The target is the MmcQ/YjbR family DNA-binding protein of Pseudoclavibacter helvolus.

Target sequence: MALTPDERRLALTAGRLFGVMATKAGQESPHPLRAVPFEGGVAVFRAVRGGGMILVGDDESVMFRASSYTFDRALEEFSAGERTQVESFGRG

Starting nanobody, numbered sequentially along its chain: QVQLQESGGGLVQAGGSLRLSCAVSGISVSTAFLYWYRQAPGKQRELVAIISPSGITYYADSAKGRFTISRDNTKNTVYLQMDNLKPEDTAVYYCNARRRRVDYWGQGTQVTVSS

A model of the two together, with the target as the first chain:
């Protein structure tokens, strides 16, 4: 299964943000990521228990949600305009 | 005019299989995001599966390993193959297409799984 070039670009943004969060938390383990396109963006999941998800819109805005959220609920919130400030991924 | 029509539901014994179809007109399934949802009596509608225009799929935890979403671009049809069915899969199943921020819904098809 191959992402389109645009979907890949959005997925790479999420991957970079997961990387920033891991570095801030002092974690070195890379975890597999899975990208799922949806109408309006791409959702990227860390394929581990408790890994969470980052949704990235076509406008490159982002939303992080913890693994306690279902994807369905995250899609609803993202569609309603919920976003995460990019600075919160990396700041202490 | 975009229309979605589900078929293939019915009564099936636990452990059995069904294949749902969603015939789409007015848009090409190759350019839209196609979703299967289900709604059991007294419950909220829940997402079951997604297929993207490029063919990337997603499954809810309740469906993983048992259900397969697919499409046939020549027939402009989306499918949900449901294997190893359980009574908790009993629901009305809906096909949904999303394109350019517009949702299109079918009328649903009943799936009933008896023990």
């Amino acid at each position: 299964m191959a992402l389109t070039p645009d979907e890949r670009r959005l997925a790479l943004t999420a991957g970079r943000l997961f990387g920033v969060m891991a570095t801030k938390a002092g974690q070195e383990s890379p975890h597999p990521l899975r990208a799922v396109p949806f109408e309006g963006g791409v959702a990227v999941f860390r394929a581990v228990r408790g890994g969470g998800m980052i949704l990235v819109g076509d406008d490159e805005s982002v939303m992080f949600r913890a693994s306690s959220y279902t994807f369905d609920r995250a899609l609803e919130e993202f569609s309603a305009g919920e976003r995460t400030q990019v600075e919160s991924f990396g700041r202490g | 005019q975009v229309q979605l029509q589900e078929s293939g539901g019915g009564l099936v014994q636990a452990g059995g299989s069904l294949r749902l179809s969603c015939a789409v007109s007015g848009i090409s399934v190759s350019t839209a995001f196609l979703y299967w949802y289900r709604q059991a009596p007294g419950k909220q509608r829940e997402l079951v599966a997604i297929i993207s225009p490029s063919g990337i799929t997603y499954y809810a935890d309740s469906a993983k390993g048992r259900f397969t979403i697919s499409r046939d671009n020549t027939k402009n049809t989306v499918y949900l193959q449901m294997d190893n069915l359980k009574p908790e899969d009993t629901a009305v199943y809906y096909c949904n297409a999303r394109r350019r921020r517009v949702d299109y819904w079918g009328q649903g098809t009943q799936v009933t799984v008896s023990s």

All structures and changes in binding described here come from computation, not experiment.

The first design combines F33K, I50F and R98Y, and it ranks far worse than the starting nanobody, which remains the current lead. Originally, binder Phe33 rests against target Pro37, Phe38 and Glu39, Ile50 against target Phe71, and Arg98 against target Glu39. The variant has no reliable modelled pose, and no single substitution can be blamed.

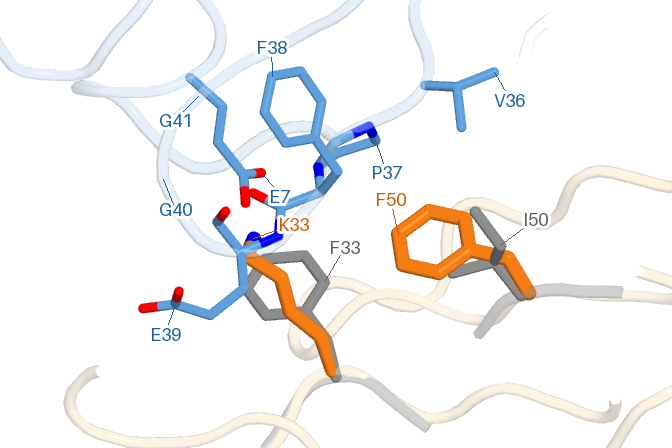
F33K and I50F are overlaid on the earlier pose near target Pro37, Phe38 and Glu39, with old side chains gray, new ones orange and target residues blue. The close-ups each come from a single predicted structure, whose polar contacts are dashed; a bond that most other predictions lack is treated as absent in the text.

G55S, in CDR2, is predicted to be neutral. Serine lies against target Met1, which glycine only grazes, but the closer contact brings no evident advantage, and Gly55 stays.

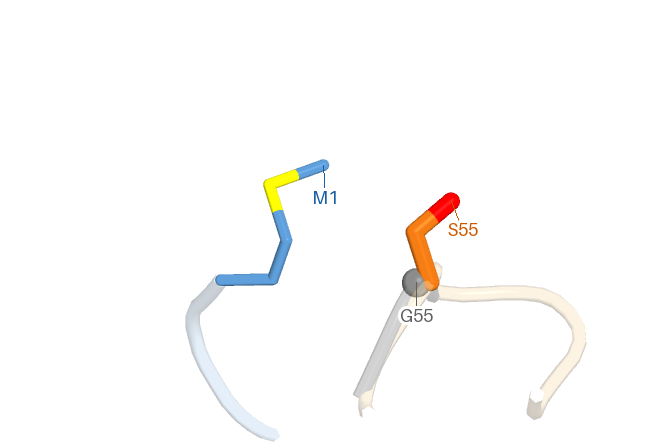
G55S is shown beside target Met1.

I50L, also in CDR2, is predicted to improve binding and gives a new lead. Leucine keeps the contact with target Phe71 and also reaches target Val36. Since leucine and isoleucine are hydrophobic isomers, the gain probably reflects shape: leucine branches farther from the backbone.

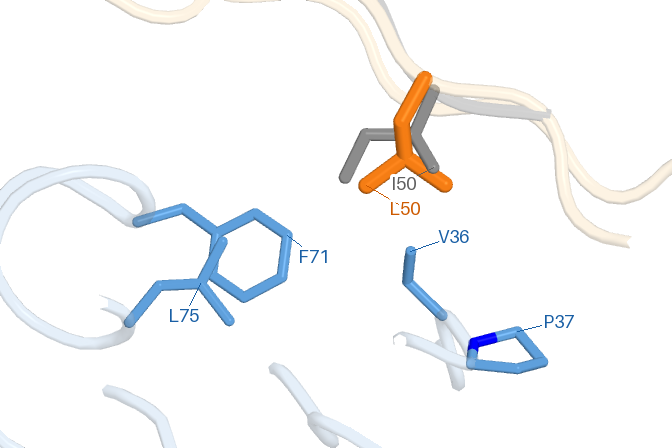
I50L is shown with target Val36, Pro37, Phe71 and Leu75.

With F33Y, Y58F and R101G together, predicted affinity increases, and all three are carried forward. In CDR1, Tyr33 adds a hydroxyl and still covers target Pro37, Phe38 and Glu39. In CDR2, Phe58 sheds a hydroxyl and keeps the hydrophobic target partners Val36, Phe45 and Phe71. In CDR3, Gly101 preserves a backbone hydrogen bond to target Glu39, which needs no side chain. Binder Leu50 loses touch with target Val36. These contacts do not reveal which substitution supplies the gain.

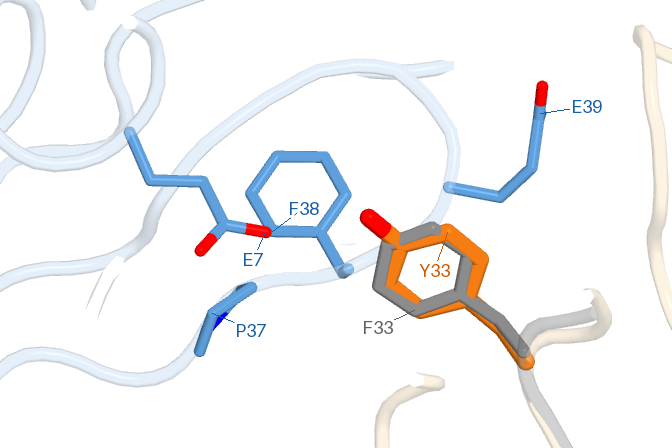
F33Y is shown with target Glu7, Pro37, Phe38 and Glu39.

The reversion L50I ranks worse than the current lead, so Leu50 stays. Both residues touch target Phe71, and the contacts do not explain the difference. Leucine is now preferred in two backgrounds, even where it does not reach target Val36.

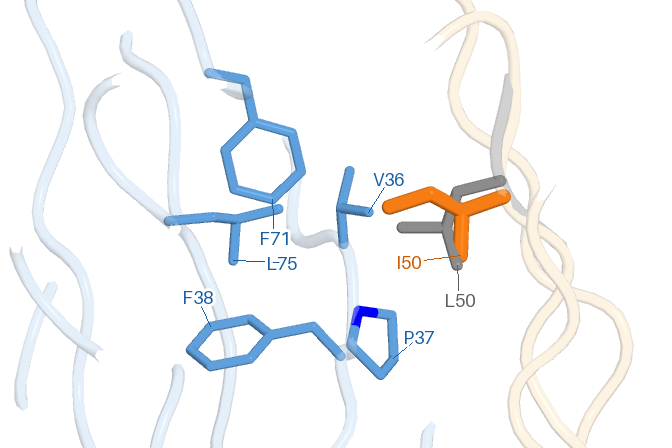
L50I is shown near target Val36, Phe38 and Phe71.

Combining S52L, F58P and G101R is predicted to impair binding severely, and the design is dropped. In the current lead, Ser52 touches target Pro37, Phe58 covers the hydrophobic patch and Gly101 bonds to target Glu39; the variant cannot be placed with confidence. Proline removes an aromatic ring and constrains the backbone, a plausible cause, though its effect is not isolated.

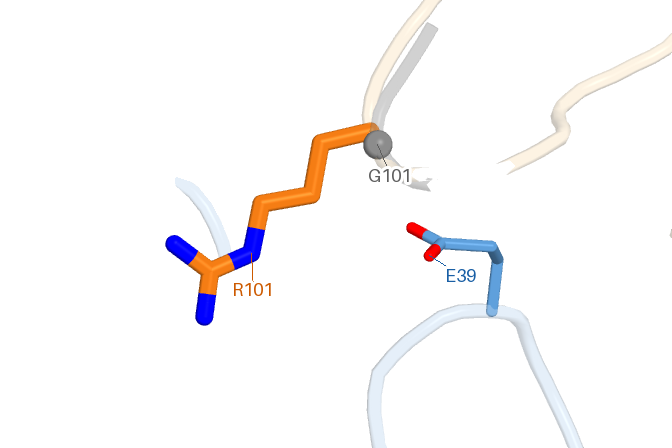
G101R is overlaid on the earlier pose beside target Glu39.

For Y33F, L50K and S52T together, predicted affinity is far lower, and the current lead stands. No dependable pose remains to compare with the old contacts at target Pro37 through Glu39 and Phe71. Earlier leads tolerate Phe33, so suspicion falls more on placing charged lysine by a hydrophobic surface, although Thr52 may contribute.

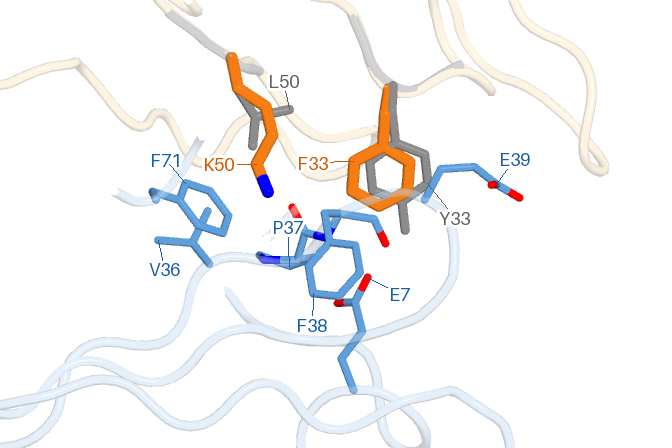
Y33F and L50K are overlaid on the earlier pose near target Pro37, Glu39 and Phe71.

S54L, in CDR2, leaves predicted affinity about the same and is not kept. Serine skims target Met1, Ala2 and Glu7, whereas leucine settles against target Ala2 and Thr4. As with G55S, extra contact near the target's N-terminus seems to add little.

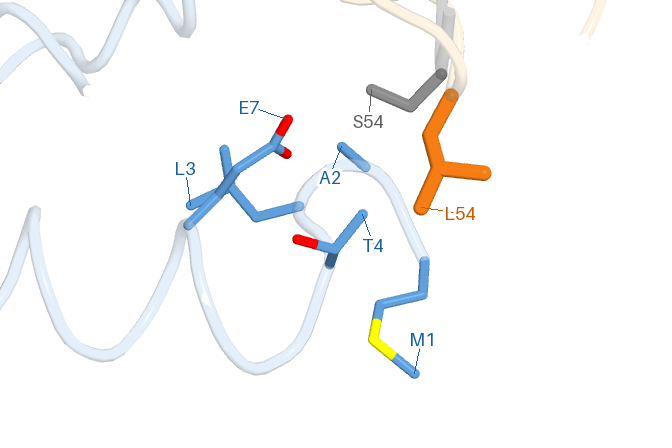
S54L is shown with target Met1 through Thr4 and Glu7.

The CDR2 substitution T57S ranks level with the current lead, which keeps Thr57. Either residue hydrogen-bonds to target Arg34 through its backbone, which may be why threonine's methyl group is dispensable. Binder Leu50 regains target Val36 without apparent benefit.

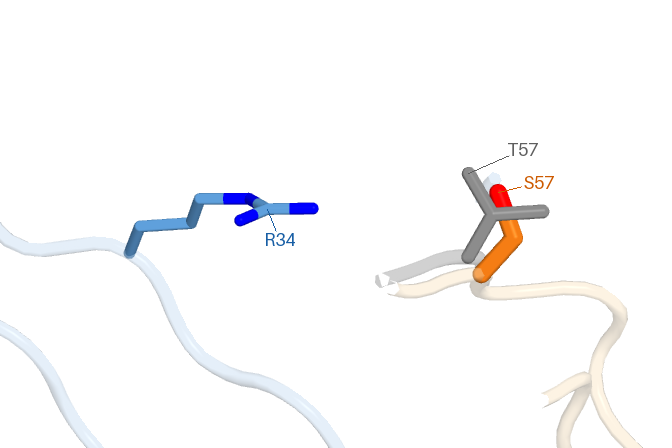
T57S is shown beside target Arg34.

D103S, in CDR3, is predicted to be beneficial and joins the current lead. Neither residue makes a lasting contact with the target, so direct interactions do not explain the gain. Removing a negative charge might alter the loop's conformation or its longer-range electrostatics.

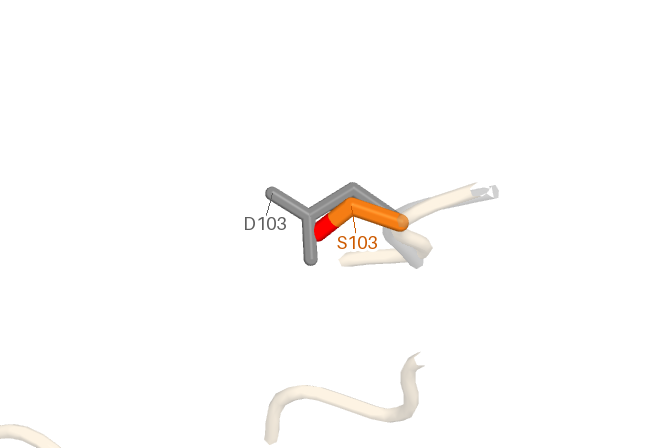
D103S is shown with no target residue close enough to draw.

With R98H, in CDR3, predicted affinity decreases sharply, so Arg98 is retained. Histidine still touches target Glu39, but binder Tyr35 loses its hydrogen bond to that residue's backbone, and binder Leu50 parts from target Phe71. Arginine's length and positive charge may suit the acidic glutamate and help seat the surrounding interface.

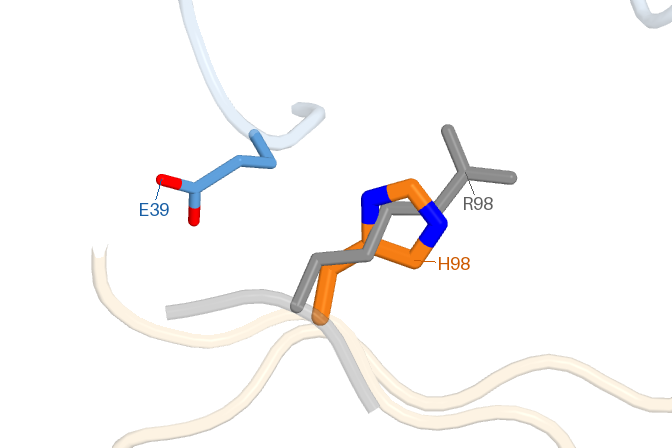
R98H is shown beside target Glu39.

F58H is predicted to be strongly deleterious and is set aside. Histidine keeps the contacts with target Val36, Phe45 and Phe71 and adds a hydrogen bond to target Arg34, while binder Leu50 gains target Val36. The likely cost is burying a polar ring against a hydrophobic patch, which a new hydrogen bond need not repay.

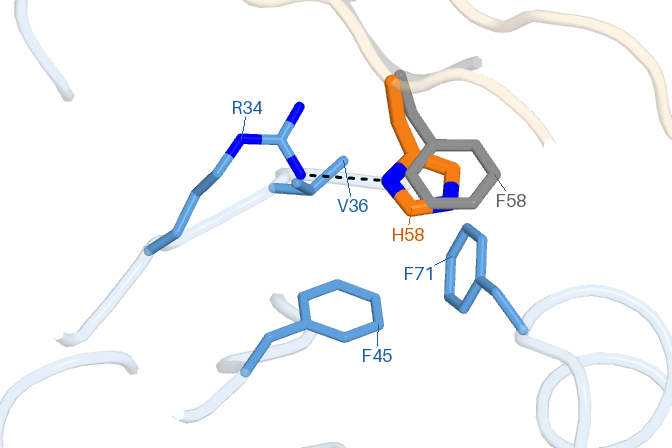
F58H is shown with target Arg34, Val36, Phe45 and Phe71.

I56T, in CDR2, is predicted to impair binding, and Ile56 stays. Isoleucine spans target Met1, Leu3 and Pro37, whereas threonine reaches only Pro37. The smaller, more polar side chain apparently gives up useful hydrophobic contact.

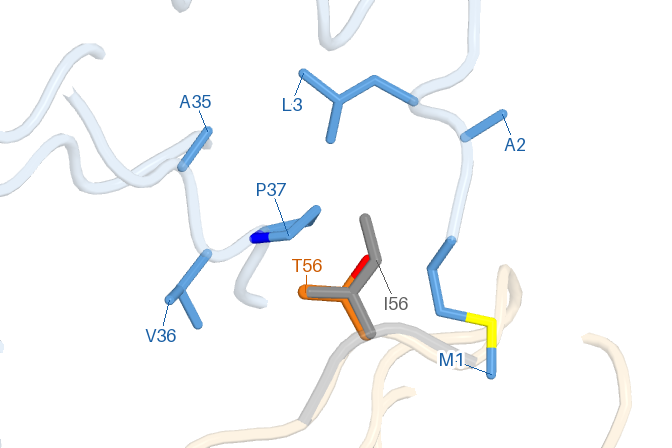
I56T is shown near target Met1, Leu3 and Pro37.

The design carrying R98T ranks far worse and is discarded. Threonine, like arginine, touches target Glu39, yet the hydrogen bond from binder Tyr35 to the Glu39 backbone disappears again. Two shorter replacements now share this loss, suggesting that arginine supports a local geometry that mere contact cannot maintain.

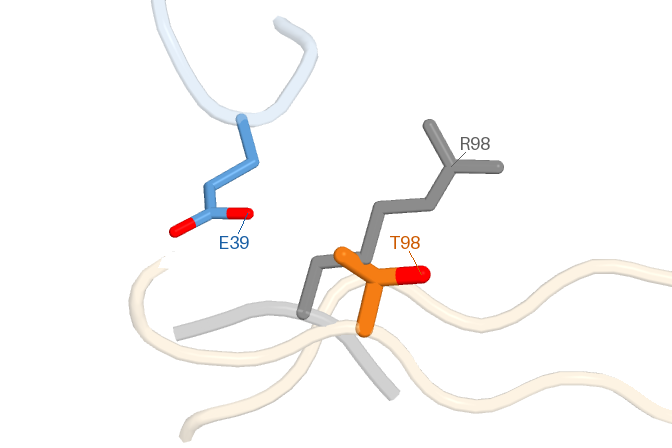
R98T is shown beside target Glu39.

Y33H is predicted to be neutral, so the current lead keeps Tyr33. Histidine covers the same target residues, Pro37, Phe38 and Glu39, and adds hydrogen bonds to the Phe38 backbone and to Glu39. The backbone of binder Arg100 also bonds to target Glu39. These bonds may only offset the cost of stripping water from polar groups.

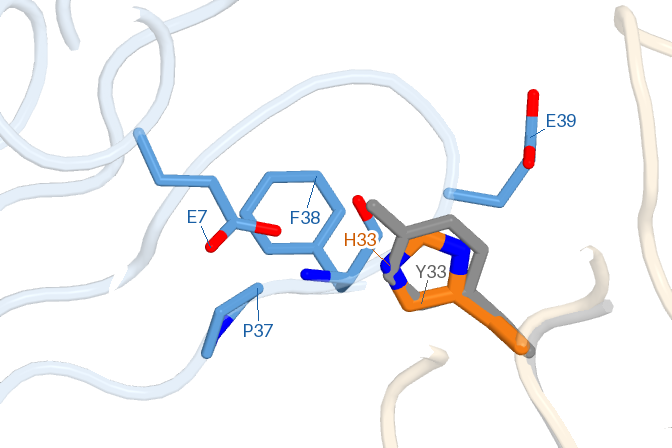
Y33H is shown with target Glu7, Pro37, Phe38 and Glu39.

With Y33N, predicted affinity is much lower, and the substitution is rejected. Tyrosine lies across target Pro37 through Glu39, but the asparagine variant has no trustworthy pose. Since phenylalanine, tyrosine and histidine are all tolerated here, a flat aromatic ring appears to be the important feature.

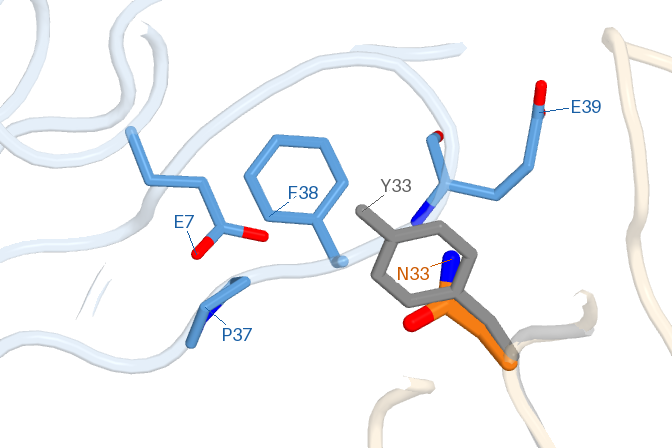
Y33N is overlaid on the earlier pose near target Pro37, Phe38 and Glu39.

L50Y ranks worse, leaving the current lead unchanged. Tyrosine trades target Phe71 for contact with target Val36 and a hydrogen bond to the target's Pro37 backbone. Binder Ile56 gains target Val36, while target Glu39 gains a bond to the binder's Arg100 backbone and a salt bridge in place of simple packing with binder Arg98. However, binder Tyr33 loses target Pro37, and binder Tyr35 loses its hydrogen bond. The bulky ring seems to rearrange the interface at a net cost.

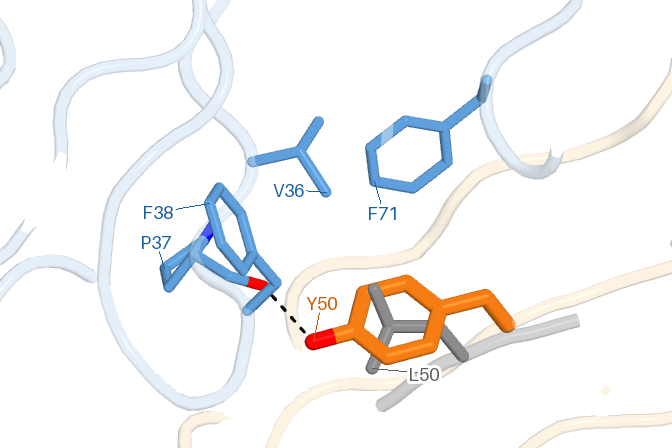
L50Y is shown with target Val36, Pro37, Phe38 and Phe71.

The best design carries F33Y, I50L, Y58F, R101G and D103S. It ranks far better than the starting nanobody, and its interface is modelled with confidence.

Final sequence: QVQLQESGGGLVQAGGSLRLSCAVSGISVSTAYLYWYRQAPGKQRELVALISPSGITFYADSAKGRFTISRDNTKNTVYLQMDNLKPEDTAVYYCNARRRGVSYWGQGTQVTVSS

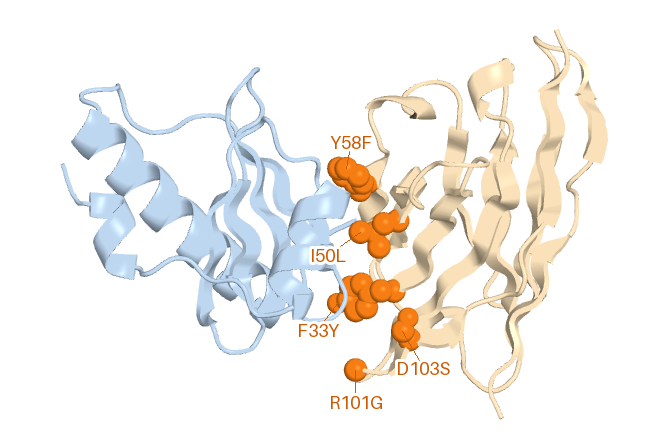
The final complex shows the target in pale blue and the binder in pale orange, with side chains that differ from the start as orange spheres.

Against this target, the predictions favor closely fitted hydrophobic side chains in CDR2: Phe58 on target Val36, Phe45 and Phe71, Leu50 on target Phe71, and Ile56 on target Met1, Leu3 and Pro37. Around target Glu39, they favor an aromatic ring at binder position 33 and arginine at 98, with the hydrogen bond from binder Tyr35 intact. Binder Ser52 also touches target Pro37, and the backbones of binder Leu47, Thr57 and Gly101 bond to target Asp72, Arg34 and Glu39, respectively. Small side chains suffice at 57 and 101, and serine is preferred to aspartate at 103, outside the contact surface.

The predictions disfavor histidine at binder position 58, threonine at 56, asparagine at 33, shorter residues at 98, and isoleucine or tyrosine at 50. Extra hydrogen bonds or added contact near the target's N-terminus do not by themselves raise predicted affinity.